Scientist: How does the starting nanobody sit on its target, dynein light chain?

Target: MSKHHEFNINADMTKEMQEEARNLVIQAFETESLENGVASFVKREFQKKYKGIWHCVVGKNFGSFVTHEMKGYIYMTWGPLSILLWKTVT

Starting nanobody: EVQLVESGGGVVQPGGSLRLSCAASGFTGRVLRSYWYRQAAGIERELIASIAASGKTAYVDSVKGRFTISRDNSENTMYLQMNSLRAEDTGLYYCAKLIVYYDDDGIPQISPDYWGQGTLVTVSS

Co-folded model of the target and the binder:
Amino acid sequence: MSKHHEFNINADMTKEMQEEARNLVIQAFETESLENGVASFVKREFQKKYKGIWHCVVGKNFGSFVTHEMKGYIYMTWGPLSILLWKTVT
Amino acid sequence: EVQLVESGGGVVQPGGSLRLSCAASGFTGRVLRSYWYRQAAGIERELIASIAASGKTAYVDSVKGRFTISRDNSENTMYLQMNSLRAEDTGLYYCAKLIVYYDDDGIPQISPDYWGQGTLVTVSS
Repeated sequence: MSKHHEFNINADMTKEMQEEARNLVIQAFETESLENGVASFVKREFQKKYKGIWHCVVGKNFGSFVTHEMKGYIYMTWGPLSILLWKTVT
Repeated sequence: EVQLVESGGGVVQPGGSLRLSCAASGFTGRVLRSYWYRQAAGIERELIASIAASGKTAYVDSVKGRFTISRDNSENTMYLQMNSLRAEDTGLYYCAKLIVYYDDDGIPQISPDYWGQGTLVTVSS
């Protein structure tokens, strides 16, 4: 029997966008070998699909406070990993 | 039950080489990444190398150009080729994996951290 961790999500984002962000994070960890590569992957793919200017931070223990557009914020934790993705006008 | 077994450690002179192996069993999911860590006495475990399922690799600066992470086609066994070993490479070496499982509703879950006993590498003259 395996113990496992669900994503914990705090978001201002539609459920559809939340599911896409989660799927992109999994794809990024499968593809990229560094955390800044994961962040770059998620930002680029999200920006292609949803337009706007997006930013992403990936790590294990960070504080954050960002100004973001409406329906443009998600903070995910997944075991020891934290992922912040947010939208700005510029 | 998930098991990770490291092997291949030993005593070697500075400038020497070792190849470590990591045998993994009991997984019921998809491996996204695999890692090597090392732990010197009195220090926290340090990530030194990773390999993504894509085959992409990364290394910390202190081992770049000297160590090579790889895996076999079955992905049950992962390796660390260690060349040009230095005294500061002495420590206990562990492997780890990031594994995703999808439940019946299609919701992704990740494995907890699993650690084996490690394999000891001693670099001394």

Colleague: All structures and outcomes here are predicted, not measured. Numbering is sequential along each chain, without an antibody scheme. CDR1 and CDR2 hold target residues I26 to L34, where a helix ends in a loop. CDR3 runs along the target's K3 to H5 strand and reaches its W78.

Scientist: What does Y102F in CDR3 do?

Colleague: It is predicted to be neutral. Y102 only grazes target I26 and phenylalanine makes no lasting contact, so the hydroxyl seems dispensable. The starting design remains our reference, the best so far.

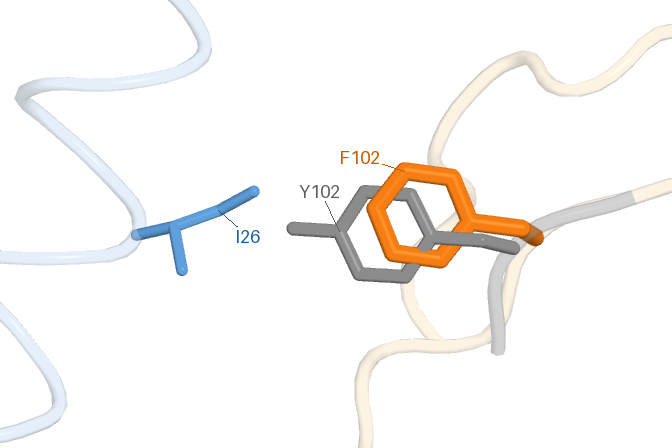
Y102F near target I26, with the old side chain gray, the new one orange and the target blue. Here and below, any dashes link polar atoms that lie close in one sampled model; the text counts only contacts that most of the models share.

Scientist: And R33Q, S54A, I110K and P112T together?

Colleague: This mutant ranks far worse, with no reliable placement on the target. Lysine may be poorly suited to I110's spot against target H5 and W78, but no single substitution is isolated.

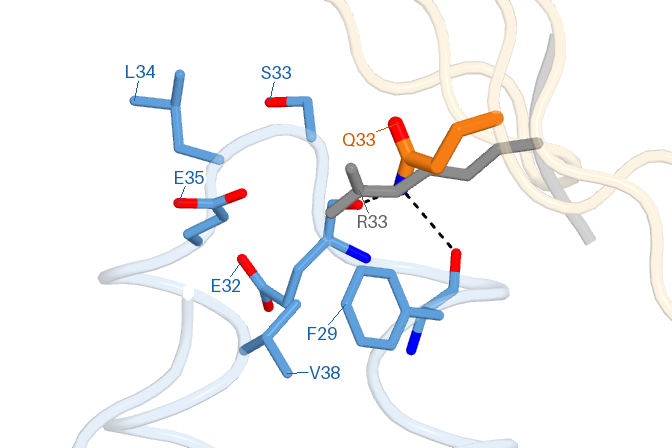
R33Q with target F29, E32, S33, L34 and E35.

Scientist: What about P112T alone?

Colleague: It ranks better and becomes the reference. Proline rests against target K3 and H4, whereas threonine touches and hydrogen-bonds to target H5. A residue able to donate hydrogen bonds plausibly suits this strand.

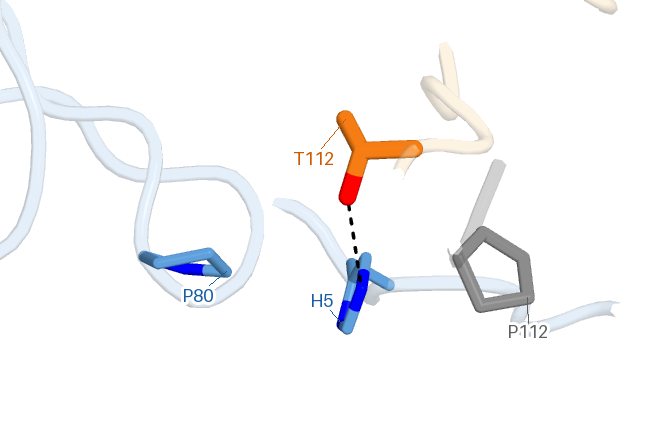
P112T with target H5 and P80, the old binder overlaid on the new pose.

Scientist: How do R33Q, A52S, A53G and I110L fare?

Colleague: They are predicted to be beneficial as a group, and all carry forward. In CDR1, Q33 keeps hydrogen bonds to the backbone of target F29 and E32 but gives up arginine's salt bridge to E35. In CDR2, S52 adds a bond to the backbone of target T31, while G53 preserves the backbone bond to target E30. L110 still lies against target W78.

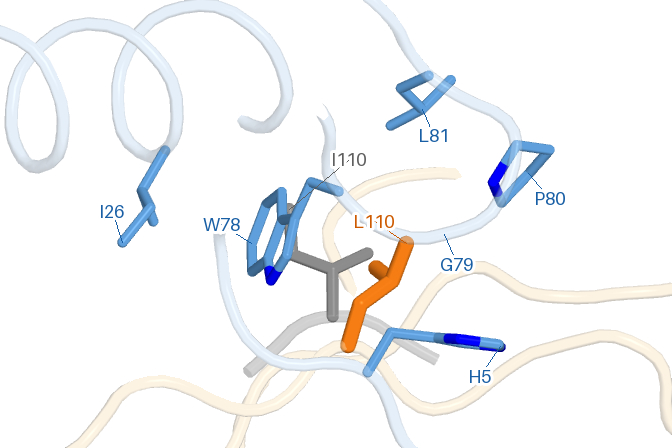
I110L with target H5, I26, W78 and L81.

Scientist: And Q109V with Y114Q?

Colleague: The pair ranks higher and joins the reference. V109 trades a hydrogen bond with target E6 for contact with H4, and Q114 meets target S2 instead of K3 and H4. Binder L110 and T112 pick up contacts with target H5, so strand-friendly valine may help align CDR3, though its share is unknown.

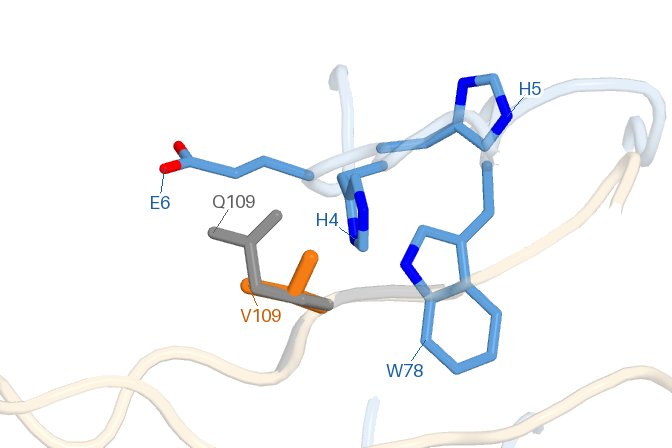
Q109V with target H4, H5, E6 and W78.

Scientist: What happens with L98I?

Colleague: It is computed to be strongly unfavorable. At the base of CDR3, leucine just brushes target L81, while isoleucine leans on target F29, and binder Q114 loses target S2. These small shifts don't explain so large a drop.

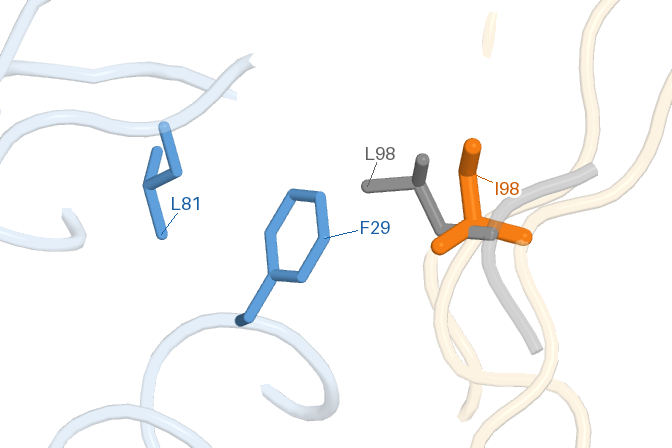
L98I with target F29 and L81.

Scientist: What of R30H, L32M, P108M and T112Y?

Colleague: The mutant ranks far lower, and its pose is uncertain. It replaces R30, which salt-bridges target E30, along with residues contacting target F29, F7 and H5. Disturbing several anchors at once may be too much.

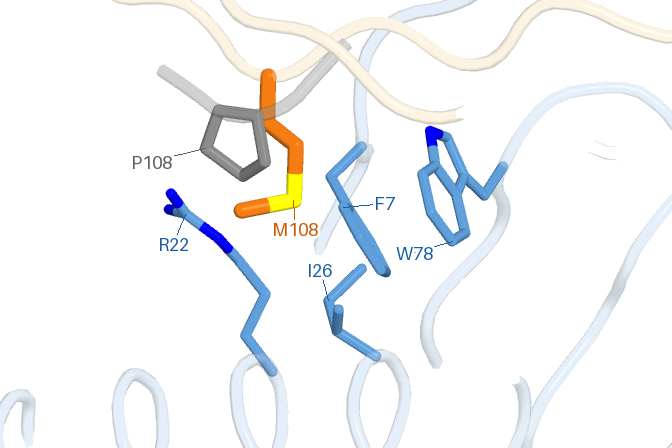
P108M with target F7, R22, I26 and W78.

Scientist: And S54D in CDR2?

Colleague: It is predicted to diminish binding. Aspartate loses serine's hydrogen bond to the backbone of target T31 and puts a negative charge beside target E30, which probably repels it.

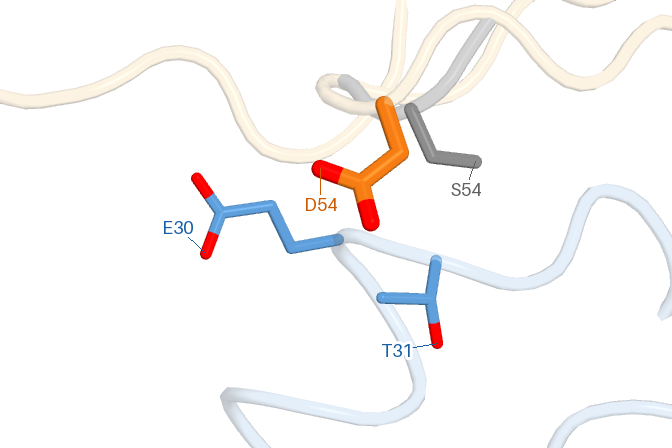
S54D with target E30 and T31.

Scientist: How about S54E, V109P, S111L and D113A?

Colleague: That ranks far worse. The pose shifts, with P109 and L111 moving onto target W78, and D113's salt bridge to target K3 disappears. E54 also presses an acid against target E30. Any of these could contribute.

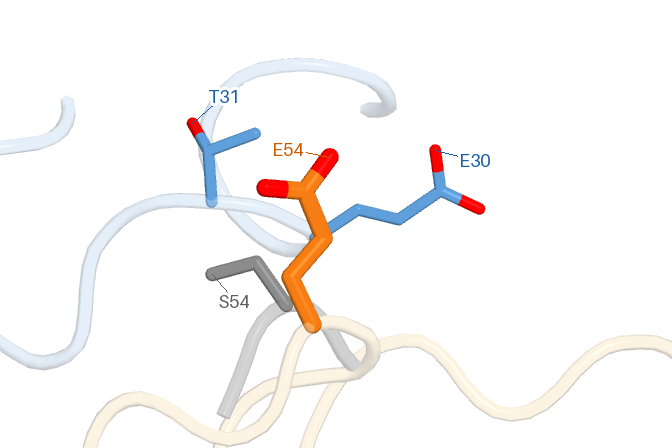
S54E with target E30 and T31.

Scientist: What do Q33R, S52A, V109Q and T112P do?

Colleague: These reversions are predicted to be deleterious. R33 regains its salt bridge to target E35, but A52 loses the bond to target T31, and P112 those to target K3 and H5. Alanine has no hydroxyl, and proline has neither a hydroxyl nor a backbone NH, which may outweigh the gain.

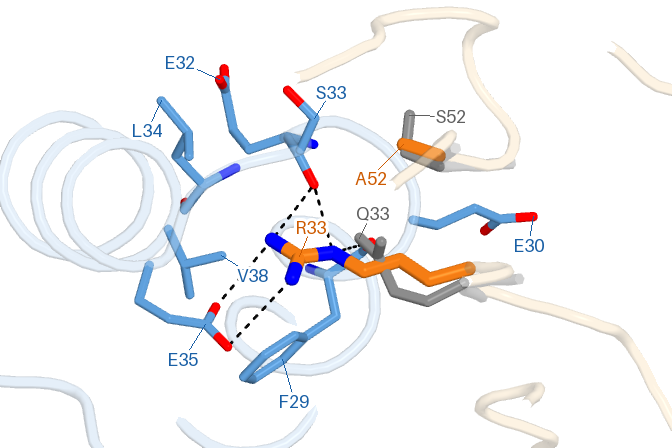
Q33R and S52A with target F29, E32, S33, L34 and E35.

Scientist: And Y101A with L110Y?

Colleague: This mutant ranks much lower. Alanine drops Y101's hydrogen bond to target H4. Y110 keeps its neighbors and reaches target G79, yet binder T112 loses target H5, so the larger ring may unsettle the strand pairing.

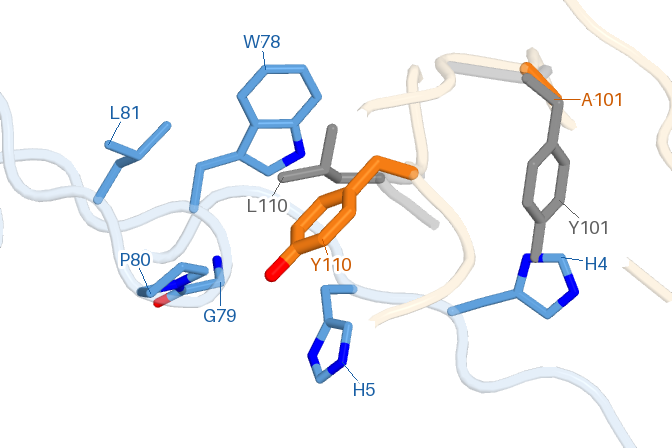
L110Y and Y101A with target H4, H5, W78 and G79.

Scientist: What about D103Q and L110I?

Colleague: They are computed to be very unfavorable. Q103 replaces a like-charge approach to target E6 with a hydrogen bond, and I110 keeps leucine's partners. However, binder Y101 and T112 lose their bonds to target H4 and H5, suggesting that a local gain can cost more along the loop.

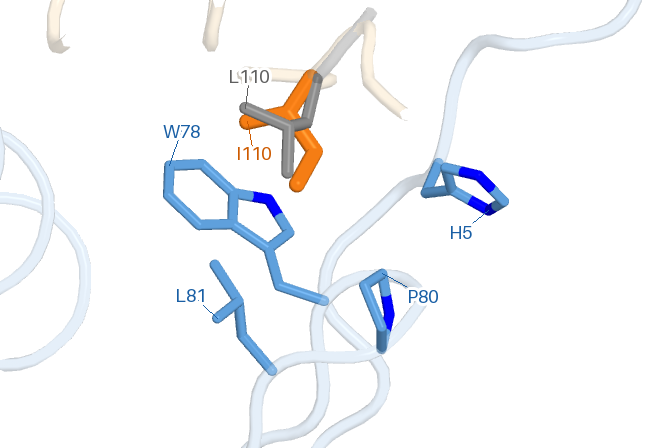
L110I with target H5, W78, P80 and L81.

Scientist: How does Q33R combine with S54D?

Colleague: The combination ranks far worse. Despite R33's salt bridge to target E35, both S52 and D54 now lack hydrogen bonds to the backbone of target T31. Those bonds may matter more than the added charge pair.

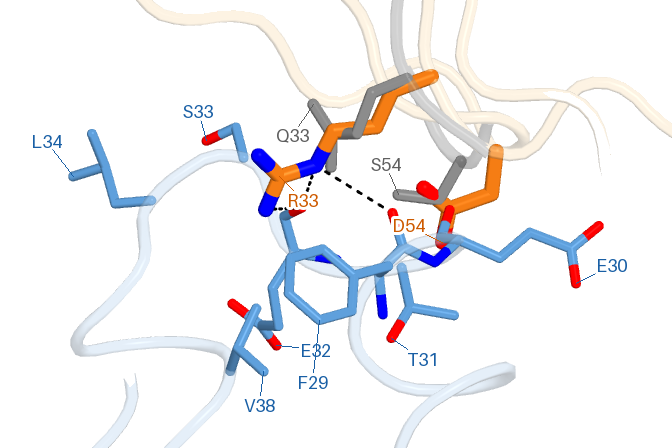
Q33R and S54D with target F29, E30, T31, E32 and S33.

Scientist: And L98Y, I107K, L110N and S111E?

Colleague: They are predicted to diminish binding sharply. Y98 gains contacts with target F29 and W78, but K107 leaves target E6, and E111 stays marginal. N110 keeps the backbone bond to target H5 while setting a polar amide against W78, probably a poor exchange for leucine.

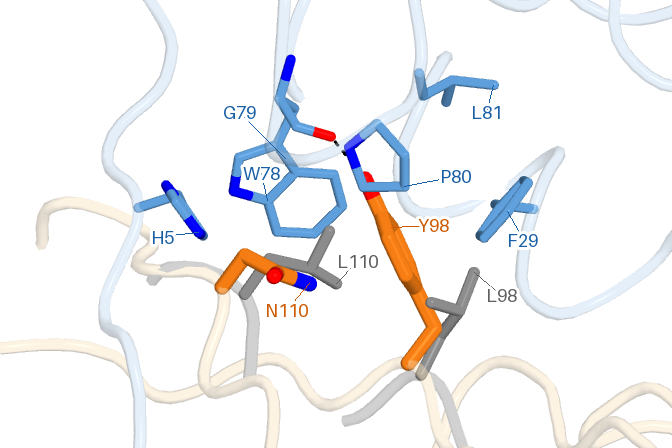
L110N and L98Y with target H5, F29 and W78.

Scientist: What does Q33K do?

Colleague: It ranks lower. Lysine touches target F29 and still bonds to the backbone of E32, but no longer to that of F29. Glutamine's amide seems better shaped to bridge the two.

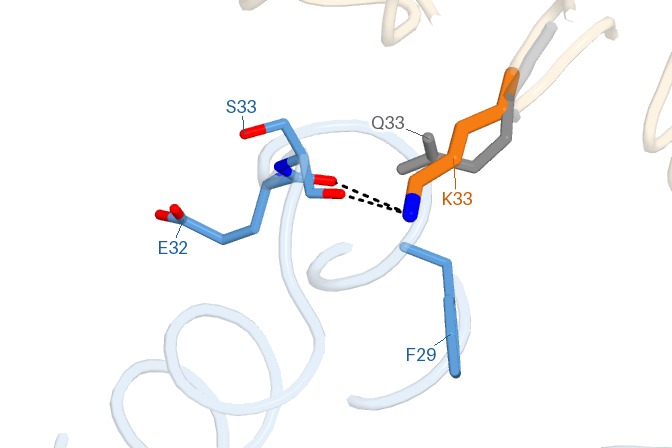
Q33K with target F29, E32 and S33.

Scientist: How about K56T with V109S?

Colleague: The pair is predicted to be strongly deleterious. T56 hydrogen-bonds to target T31 and S33 but forfeits the salt bridge to E32. S109 still touches target H4, yet binder Y101 and T112 lose bonds to target H4 and K3, hinting at a looser strand pairing.

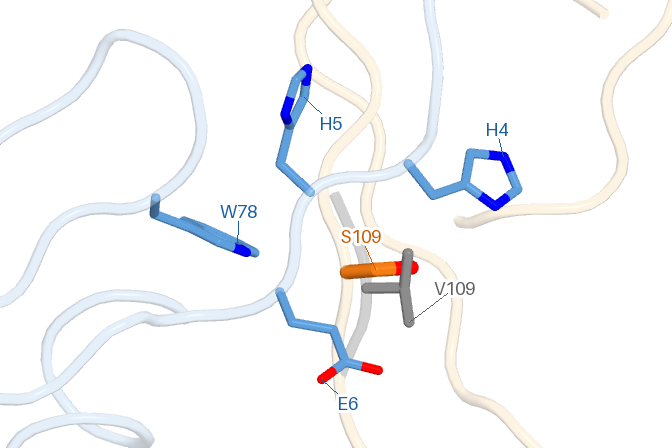
V109S with target H4, H5, E6 and W78.

Scientist: And R30L, S52K, A58N and L98I?

Colleague: This mutant ranks far lower, and no dependable pose emerges. Leucine cannot form R30's salt bridge, and lysine may crowd S52's place beside target T31. L98I is already very unfavorable alone, so the others' effects are unclear.

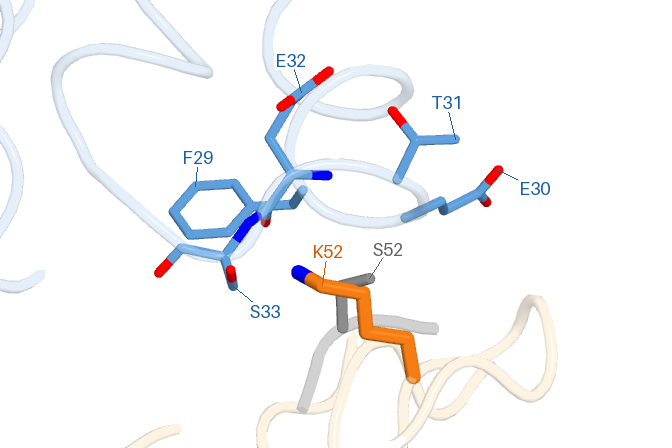
S52K with target F29, E30, T31, E32 and S33.

Scientist: Which design is best overall?

Colleague: The reference carrying R33Q, A52S, A53G, Q109V, I110L, P112T and Y114Q, which ranks far better than the start and has a confidently predicted interface.

Its sequence: EVQLVESGGGVVQPGGSLRLSCAASGFTGRVLQSYWYRQAAGIERELIASISGSGKTAYVDSVKGRFTISRDNSENTMYLQMNSLRAEDTGLYYCAKLIVYYDDDGIPVLSTDQWGQGTLVTVSS

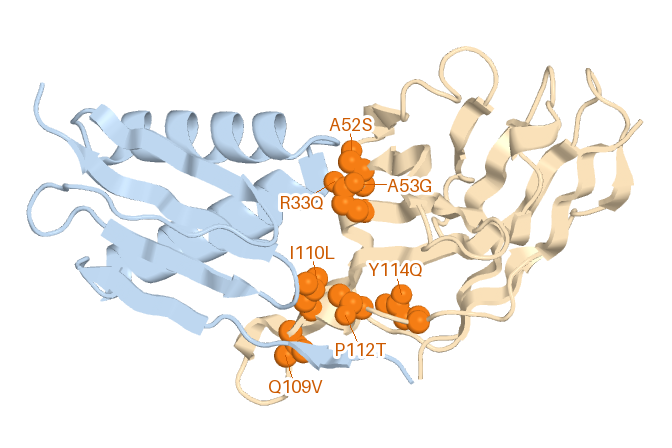
The whole final complex, with the target pale blue, the binder pale orange and side chains that differ from the start as orange spheres.

Scientist: So what does this target want from a binder?

Colleague: Around the target's acidic helix end, the predictions favor hydrogen bonds to its backbone from binder Q33 and the small polar S52 and S54, flanked by positive R30 and K56 and hydrophobic L32. Along the target's strand, they favor backbone pairing through binder L110 and T112, with leucine against target W78 and threonine bonded to target H5. Binder Y101 and V109 cover target H4, and acidic D113 pairs with target K3.

Single substitutions argue against aspartate at binder position 54, lysine at 33, isoleucine at 98 and proline at 112. Polar or aromatic residues at 110 and removal of the salt bridges at 30, 56 and 113 also look unfavorable, though that evidence comes only from combined substitutions.